Shaping a minibinder against a VapC family toxin

We start with an 87-residue minibinder that lays its second and third helices against a mostly helical patch of its target, a type II toxin-antitoxin system VapC family toxin from Bacteria candidate phyla. All structures and binding effects here come from prediction, not laboratory measurement.

The target: MGEIEVRILATLRKYHFVGVDTMGFIYHFEKNENYQPFTTVLFDSIESGAIKAVTSIITLLEVLVRPKKERNKHLVEEYKFLLQTFPNLEMVSLDEKTADIASSLRAEYNIKTGDAFQVASSILAGAKAFVTNEPSLKRIDRLDIIIMKEVLGI

The starting design: QDDDDSDDELKERADDILDELEELAKKDKRLQKYYDLFKDFYESAMEALEEAGGDPEASSELRRRLRRLIKFAQKFVRQQKRELRRR

Computed backbone of the complex, before any changes:
């Protein structure tokens, strides 16, 4: 295991239960060469049960956009099944409880609606950290924010 | 049953998964959606393989994705069986 992978694993295992932003899934499914070192460790850790993860149903919305634009029906169905069956991964629906938390986040931190729902979903589920690549989310002090590019040093 | 499974073997594994998901859904109605999702995935993957026809690169990638998701589905079924036995 390389030095960067050890650092990523150490970071993730500190929290045991993390929220994961849409970009974590996009980078992983599309095998983004810059972020794949992070997402490989992340998703291997979730699959094995070393950590638990949560994401908003907005992740499903966002991961399906490109396959639908490309009319790639089998990939659409693959992502639907994978996201809803992935071991140790919870997907939180948008409901009144989530909206209430998301509105508080928007009022306090002036963040975009999608980001607010993602973070609110993590808070509602009891996650201890939130994995993202949006640096502006670091101003949120309701839970720890893990920025993928900062952990990778890129 | 990794990268070398024949199409007949993949079909058999997929049929087994569908049968198991259907049986699980009889015990817990909330599991019906996973039968529907896997069925939709499998049918769409087989359609894509037919449309790819003679393109070896496209067919190989589609089969690789199919094998990988079948493995995830088998793991999911085993997990659901364990969860139901604990109740």

In the middle of the interface, the binder's L37, F38, L69 and A73 gather around target F81. At one end, binder S44, A48 and L62 meet target H74; at the other, binder Y34 and F76 rest on target T85. Edited residues are always the binder's, and the starting design is our first lead.

Candidate 1 is L69→V, in helix 3, where leucine packs against target E78, F81 and L82. The binder is predicted to outperform the start, and becomes the current lead. Valine keeps all three partners, although binder L37 leaves F81. The contacts do not explain the gain; perhaps a smaller hydrophobic group fits more comfortably.

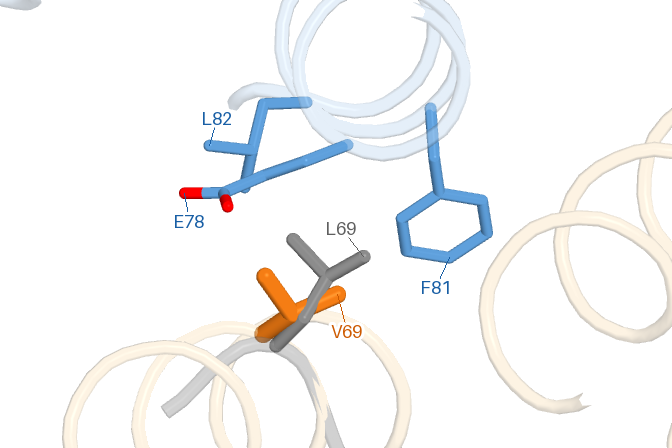
L69→V beside target E78, F81 and L82, with the old side chain gray, the new one orange and target residues blue. In every panel, a dashed line is a polar contact in that particular model; the text goes by what most predictions agree on, which may be fewer bonds.

Candidate 2 is F38→A + A73→F, swapping a large and a small residue that both touch target F81. Predicted binding is far lower. Both replacements still touch F81, but a ring on helix 3 may be a poor substitute for one on helix 2.

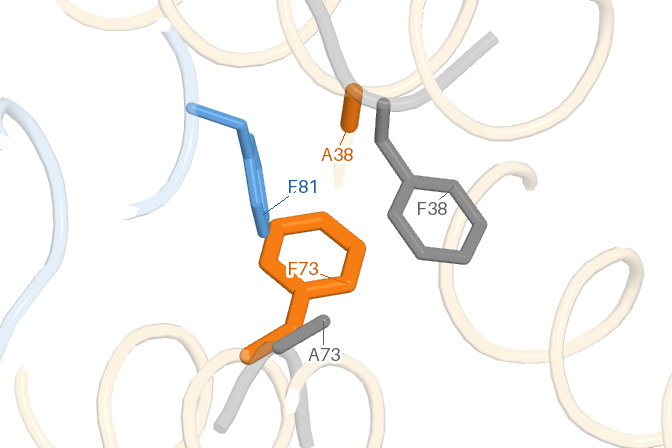
F38→A + A73→F around target F81.

Candidate 3 is R65→K + F76→Y, both in helix 3. The arginine forms a salt bridge with target E78, and the phenylalanine rests on target T85. Carrying these edits, the binder is expected to attach much less firmly. Tyrosine keeps T85, while lysine only grazes target L75 and E78. The lost salt bridge is a likely cause, though the added hydroxyl may contribute.

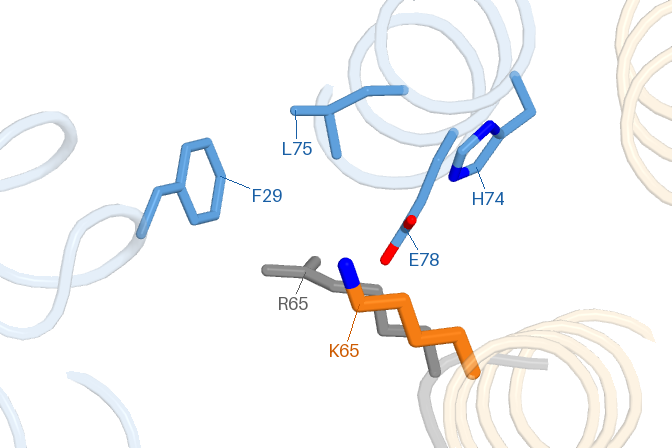
R65→K near target H74, L75 and E78.

Candidate 4 is F72→Q + Q79→R. In helix 3, F72 lies against target E47, L82, F86 and P87, while Q79 has no lasting partner. The modelled complex is more stable, and we carry both edits forward. Glutamine still packs against L82 and F86, and hydrogen-bonds to target T85 and the L82 backbone. Arginine bonds to the T85 backbone and leans on P87. This helix end seems to reward hydrogen-bond donors, though we cannot divide the credit.

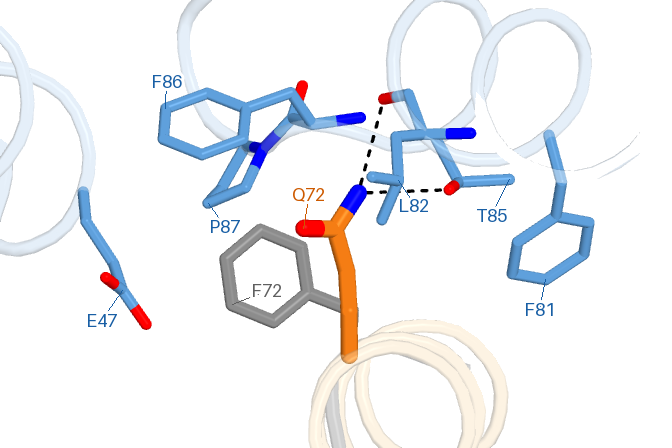
F72→Q among target E47, F81, L82, T85, F86 and P87.

Candidate 5 is L37→D + D40→H + L62→F + R65→Q. The old residues meet, in order, target K80 and Q84, the like-charged E77, H74, and E78. This binder is predicted to fall far short of the current lead. Aspartate and histidine hardly reach the target, phenylalanine stays on H74, and glutamine hydrogen-bonds to H74 but cannot form the E78 salt bridge. Losing that bridge and the leucine's packing at 37 plausibly outweighs any relief from repulsion.

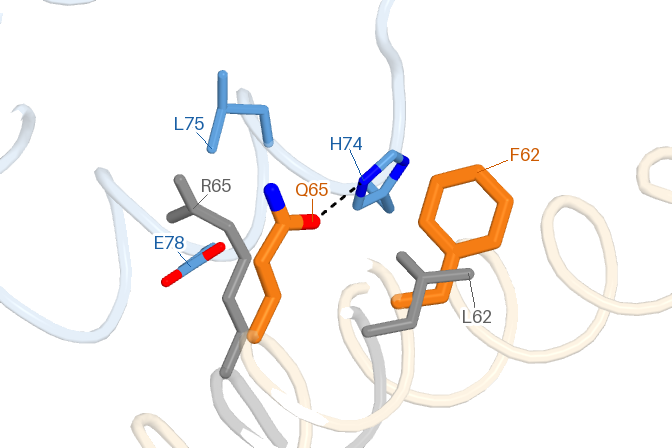
L62→F + R65→Q near target H74, L75 and E78.

Candidate 6 is K33→S + R79→K. K33, in helix 2, brushes target Q84, and R79 holds the target's T85 backbone and P87. Computed binding is lower. Neither replacement keeps a regular contact. Position 79 had more to lose, which suggests that arginine's reach and hydrogen bonding matter beyond its charge.

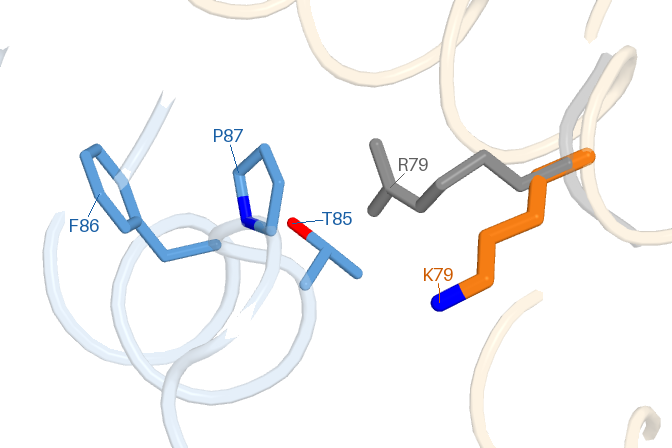
R79→K beside target T85, F86 and P87.

Candidate 7 is L62→I + F76→R, replacing helix 3 residues that pack against target H74 and T85 respectively. We expect this binder to attach far less firmly. Isoleucine scarcely meets H74, arginine finds no partner, and binder V69 and Q72 lose part of their hold. Helix 2 gains contacts with target F81 and Q84, but these apparently cannot make up for loosening helix 3.

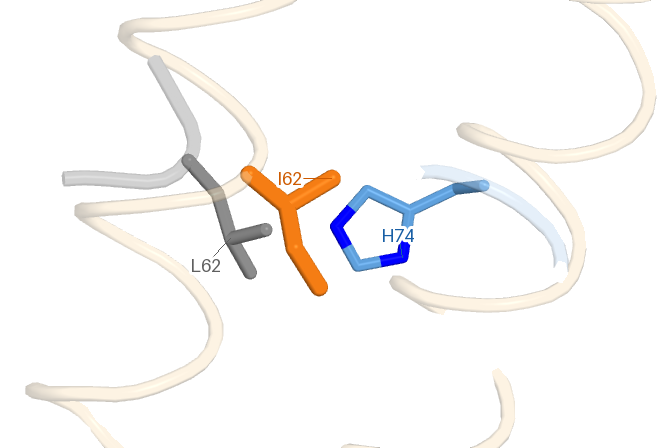
L62→I next to target H74.

Candidate 8 is L37→K + R79→E. The leucine lies along target K80 and Q84, and the arginine donates a hydrogen bond to the target's T85 backbone. The complex is predicted to be far less stable. No reliable pose emerges, so we have only chemistry to go on: lysine could repel K80, and glutamate cannot donate that bond.

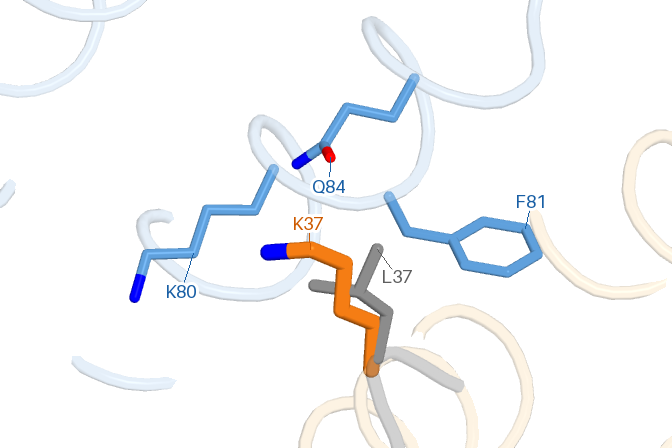
L37→K near target K80, F81 and Q84, with the variant laid onto the earlier design's pose.

Candidate 9 is V69→M + F76→I, where valine touches target E78, F81 and L82 and phenylalanine touches target T85. In the model, this binder underperforms the current lead. Both positions keep their partners, and isoleucine adds F81, but binder Q72 lets go of L82. The longer methionine may be nudging its neighbours out of place, though the edit at 76 could also be responsible.

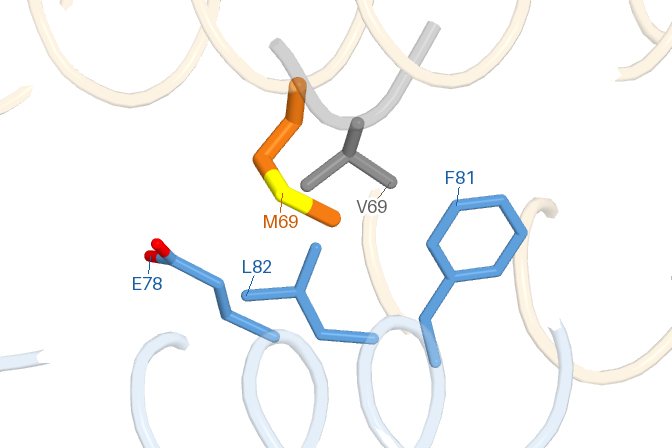
V69→M against target E78, F81 and L82.

Candidate 10 is L37→G + F38→M + S44→K + A45→T, all in helix 2. L37 touches target K80 and Q84, F38 touches F81, S44 meets K73 and H74, and A45 skims H74. Predicted binding drops sharply. Methionine and threonine keep the old contacts and lysine adds target E77, but glycine merely grazes F81. Lost packing, a floppier helix and a positive charge beside target K73 are all possible causes.

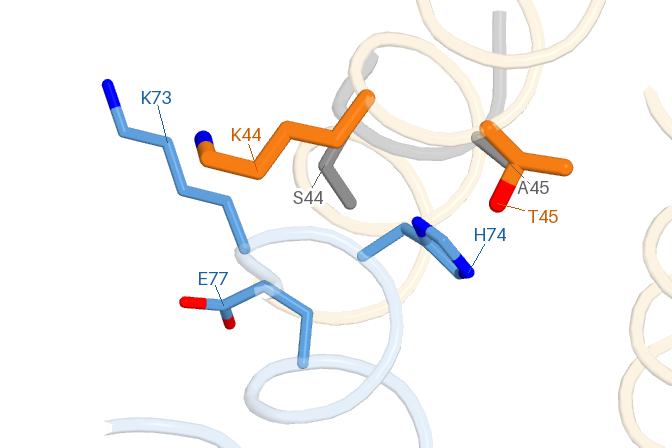
S44→K + A45→T near target K73, H74 and E77.

Candidate 11 is K71→R, at a helix 3 position with no consistent target contact. The binder is expected to attach about as firmly, so the current lead stays. Arginine keeps the charge and finds no partner either.

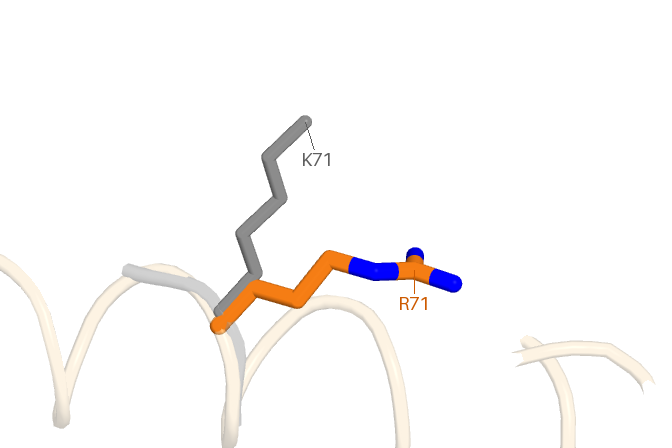
K71→R, with no target residue close enough to draw.

Candidate 12 is E9→Q, in helix 1, where the glutamate does not engage the target. The modelled complex is about equally stable, and we leave the edit behind. Glutamine also stays clear, so this charge seems to matter little.

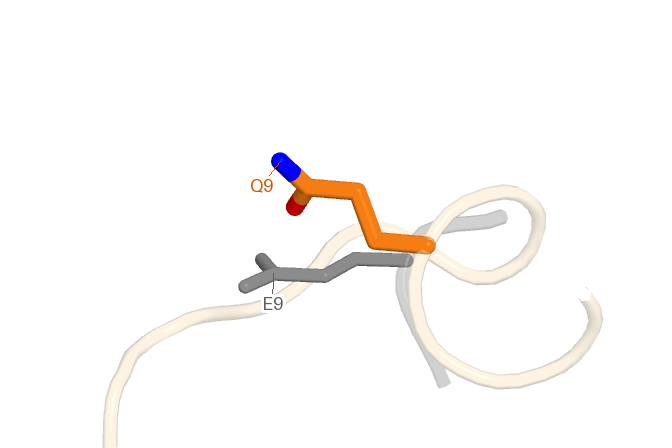
E9→Q, with no target residue within drawing range.

Candidate 13 is K33→Q + F38→M + V69→F + A73→L. K33 brushes target Q84, and the other three surround target F81. The prediction puts this binder far behind the current lead. It has no trustworthy pose to inspect, but enlarging both 69 and 73 may leave too little room for F81.

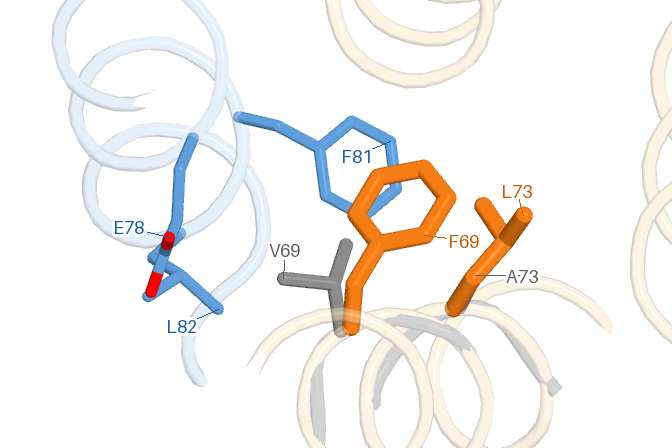
V69→F + A73→L near target E78, F81 and L82, with the variant laid onto the earlier design's pose.

Candidate 14 is Q72→N + F76→L. Q72 hydrogen-bonds to target T85 and the L82 backbone, and F76 rests on T85. Computed binding to the target is lower. Leucine touches T85 and target F81, while asparagine keeps only its packing against L82. One carbon shorter than glutamine, it probably cannot reach the hydrogen-bond partners.

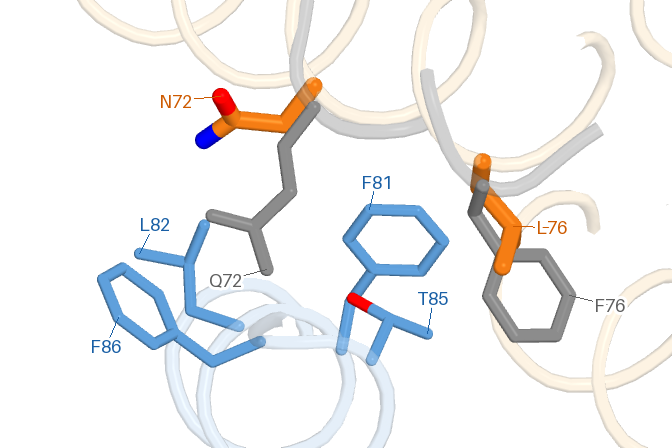
Q72→N + F76→L beside target F81, L82, T85 and F86.

Candidate 15 is D40→H + A48→L, in helix 2. D40 lies against target E77 despite their like charges, and A48 sits on target H74. With these edits, the binder should attach much less firmly, by the model's account. The pose shifts, and neither new residue holds a contact. Leucine may be too bulky beside H74, but histidine at 40 has now appeared in both this setback and candidate 5.

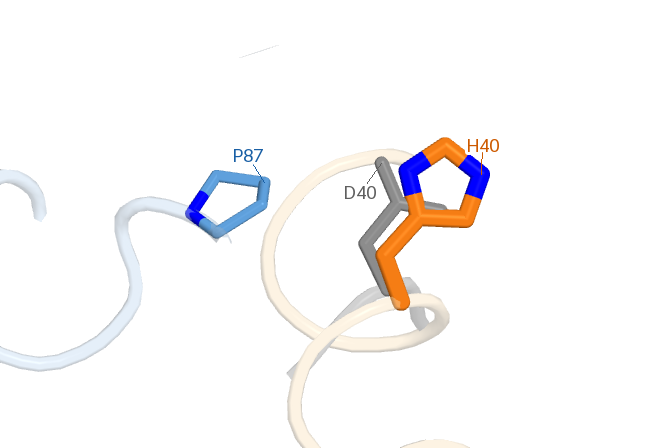
D40→H with target P87, the old binder laid onto the new pose.

Candidate 16 is A45→L + S60→A + R68→T + K71→R. A45 skims target H74 from helix 2. In helix 3, R68 grazes target K31, while S60 and K71 have no regular partners. The predicted complex is more stable, and all four edits enter the current lead. Leucine now packs against H74, binder R65 adds target L75, and the other three new residues stay off the target. Fuller packing and one less positive charge near K31 could both help. Only K71→R has been tried alone, with little effect.

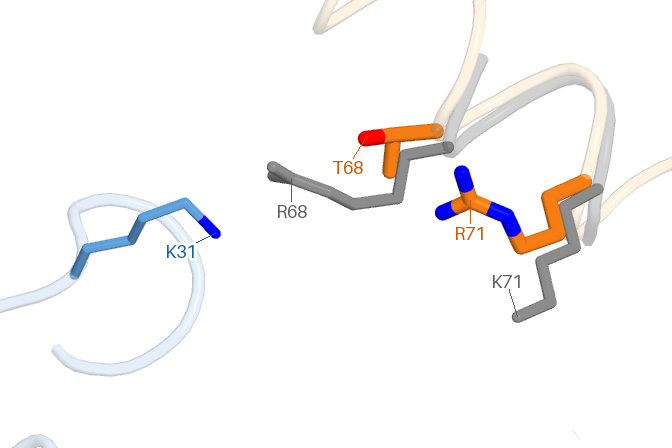
R68→T + K71→R near target K31.

Candidate 17 is K75→I, replacing a helix 3 lysine that forms a salt bridge with target E47. The binder is predicted to perform like the current lead, which we keep. Isoleucine only brushes target E47 and P87, but binder R71 takes over the bridge, perhaps compensating. The contact of L45 with target H74 and the hydrogen bond from R79 also disappear, so neither looks indispensable.

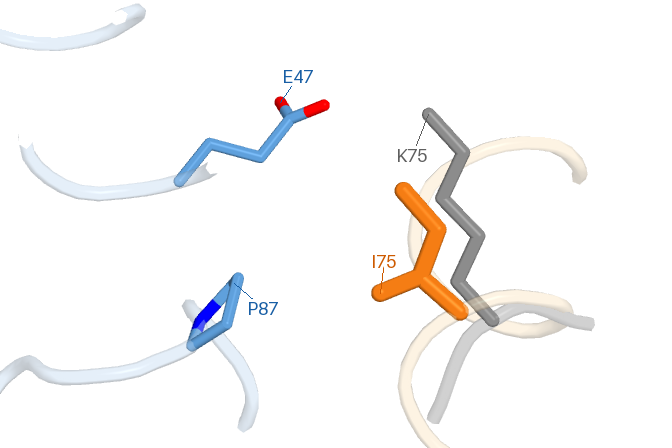
K75→I near target E47 and P87.

Candidate 18 is D7→L, at a helix 1 position that makes no lasting target contact. Predicted binding is steady, and the edit is not kept. Leucine finds no partner either, and binder R65 slips off target L75 at no evident cost.

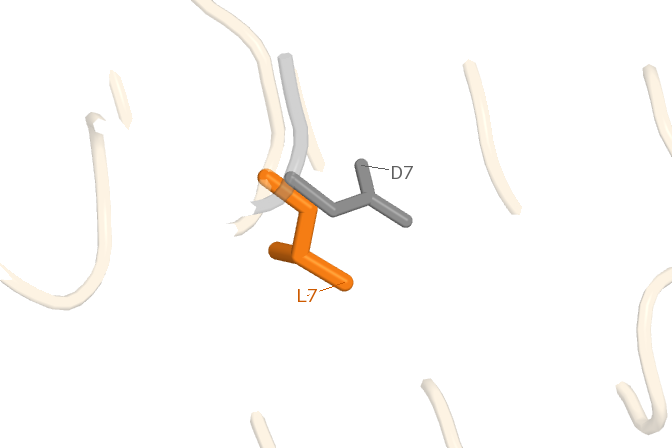
D7→L, with no target residue near enough to show.

Our best design, then, is candidate 16, carrying A45→L + S60→A + R68→T + L69→V + K71→R + F72→Q + Q79→R. It is predicted to bind far better than the start, with a confidently modelled interface.

Its sequence: QDDDDSDDELKERADDILDELEELAKKDKRLQKYYDLFKDFYESLMEALEEAGGDPEASAELRRRLRTVIRQAQKFVRRQKRELRRR

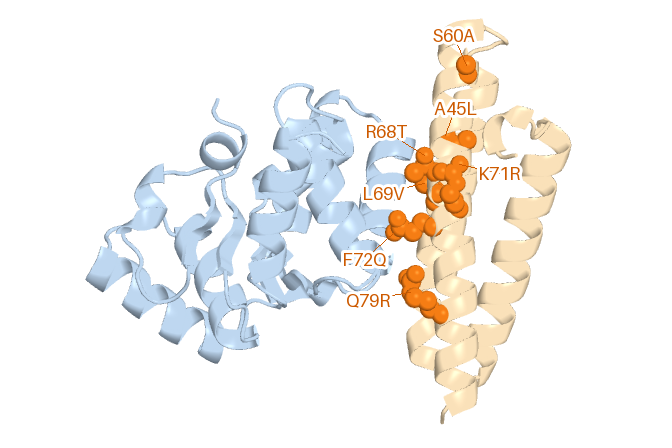
The whole final complex, with the target pale blue, the binder pale orange and side chains that differ from the start as orange spheres.

So what does this target want? Around target F81 and L82, the predictions favor compact hydrophobic residues, valine at binder position 69 and alanine at 73, flanked by F38 and L37. At the end of the target helix, they favor long hydrogen-bond donors, Q72 and R79, with F76 resting on target T85. They favor arginine at 65 to pair with target E78, and leucines at 45 and 62 around target H74, with small residues at 44 and 48. A positive residue at 75 or 71 can serve target E47, while the helix 1 edits make little difference.

The predictions argue against bulk at 69 and 73, a charge or glycine at 37, shorter side chains at 65, 72 and 79, and giving up F76. Most of those edits come in groups, so these are patterns across candidates rather than verdicts on single residues.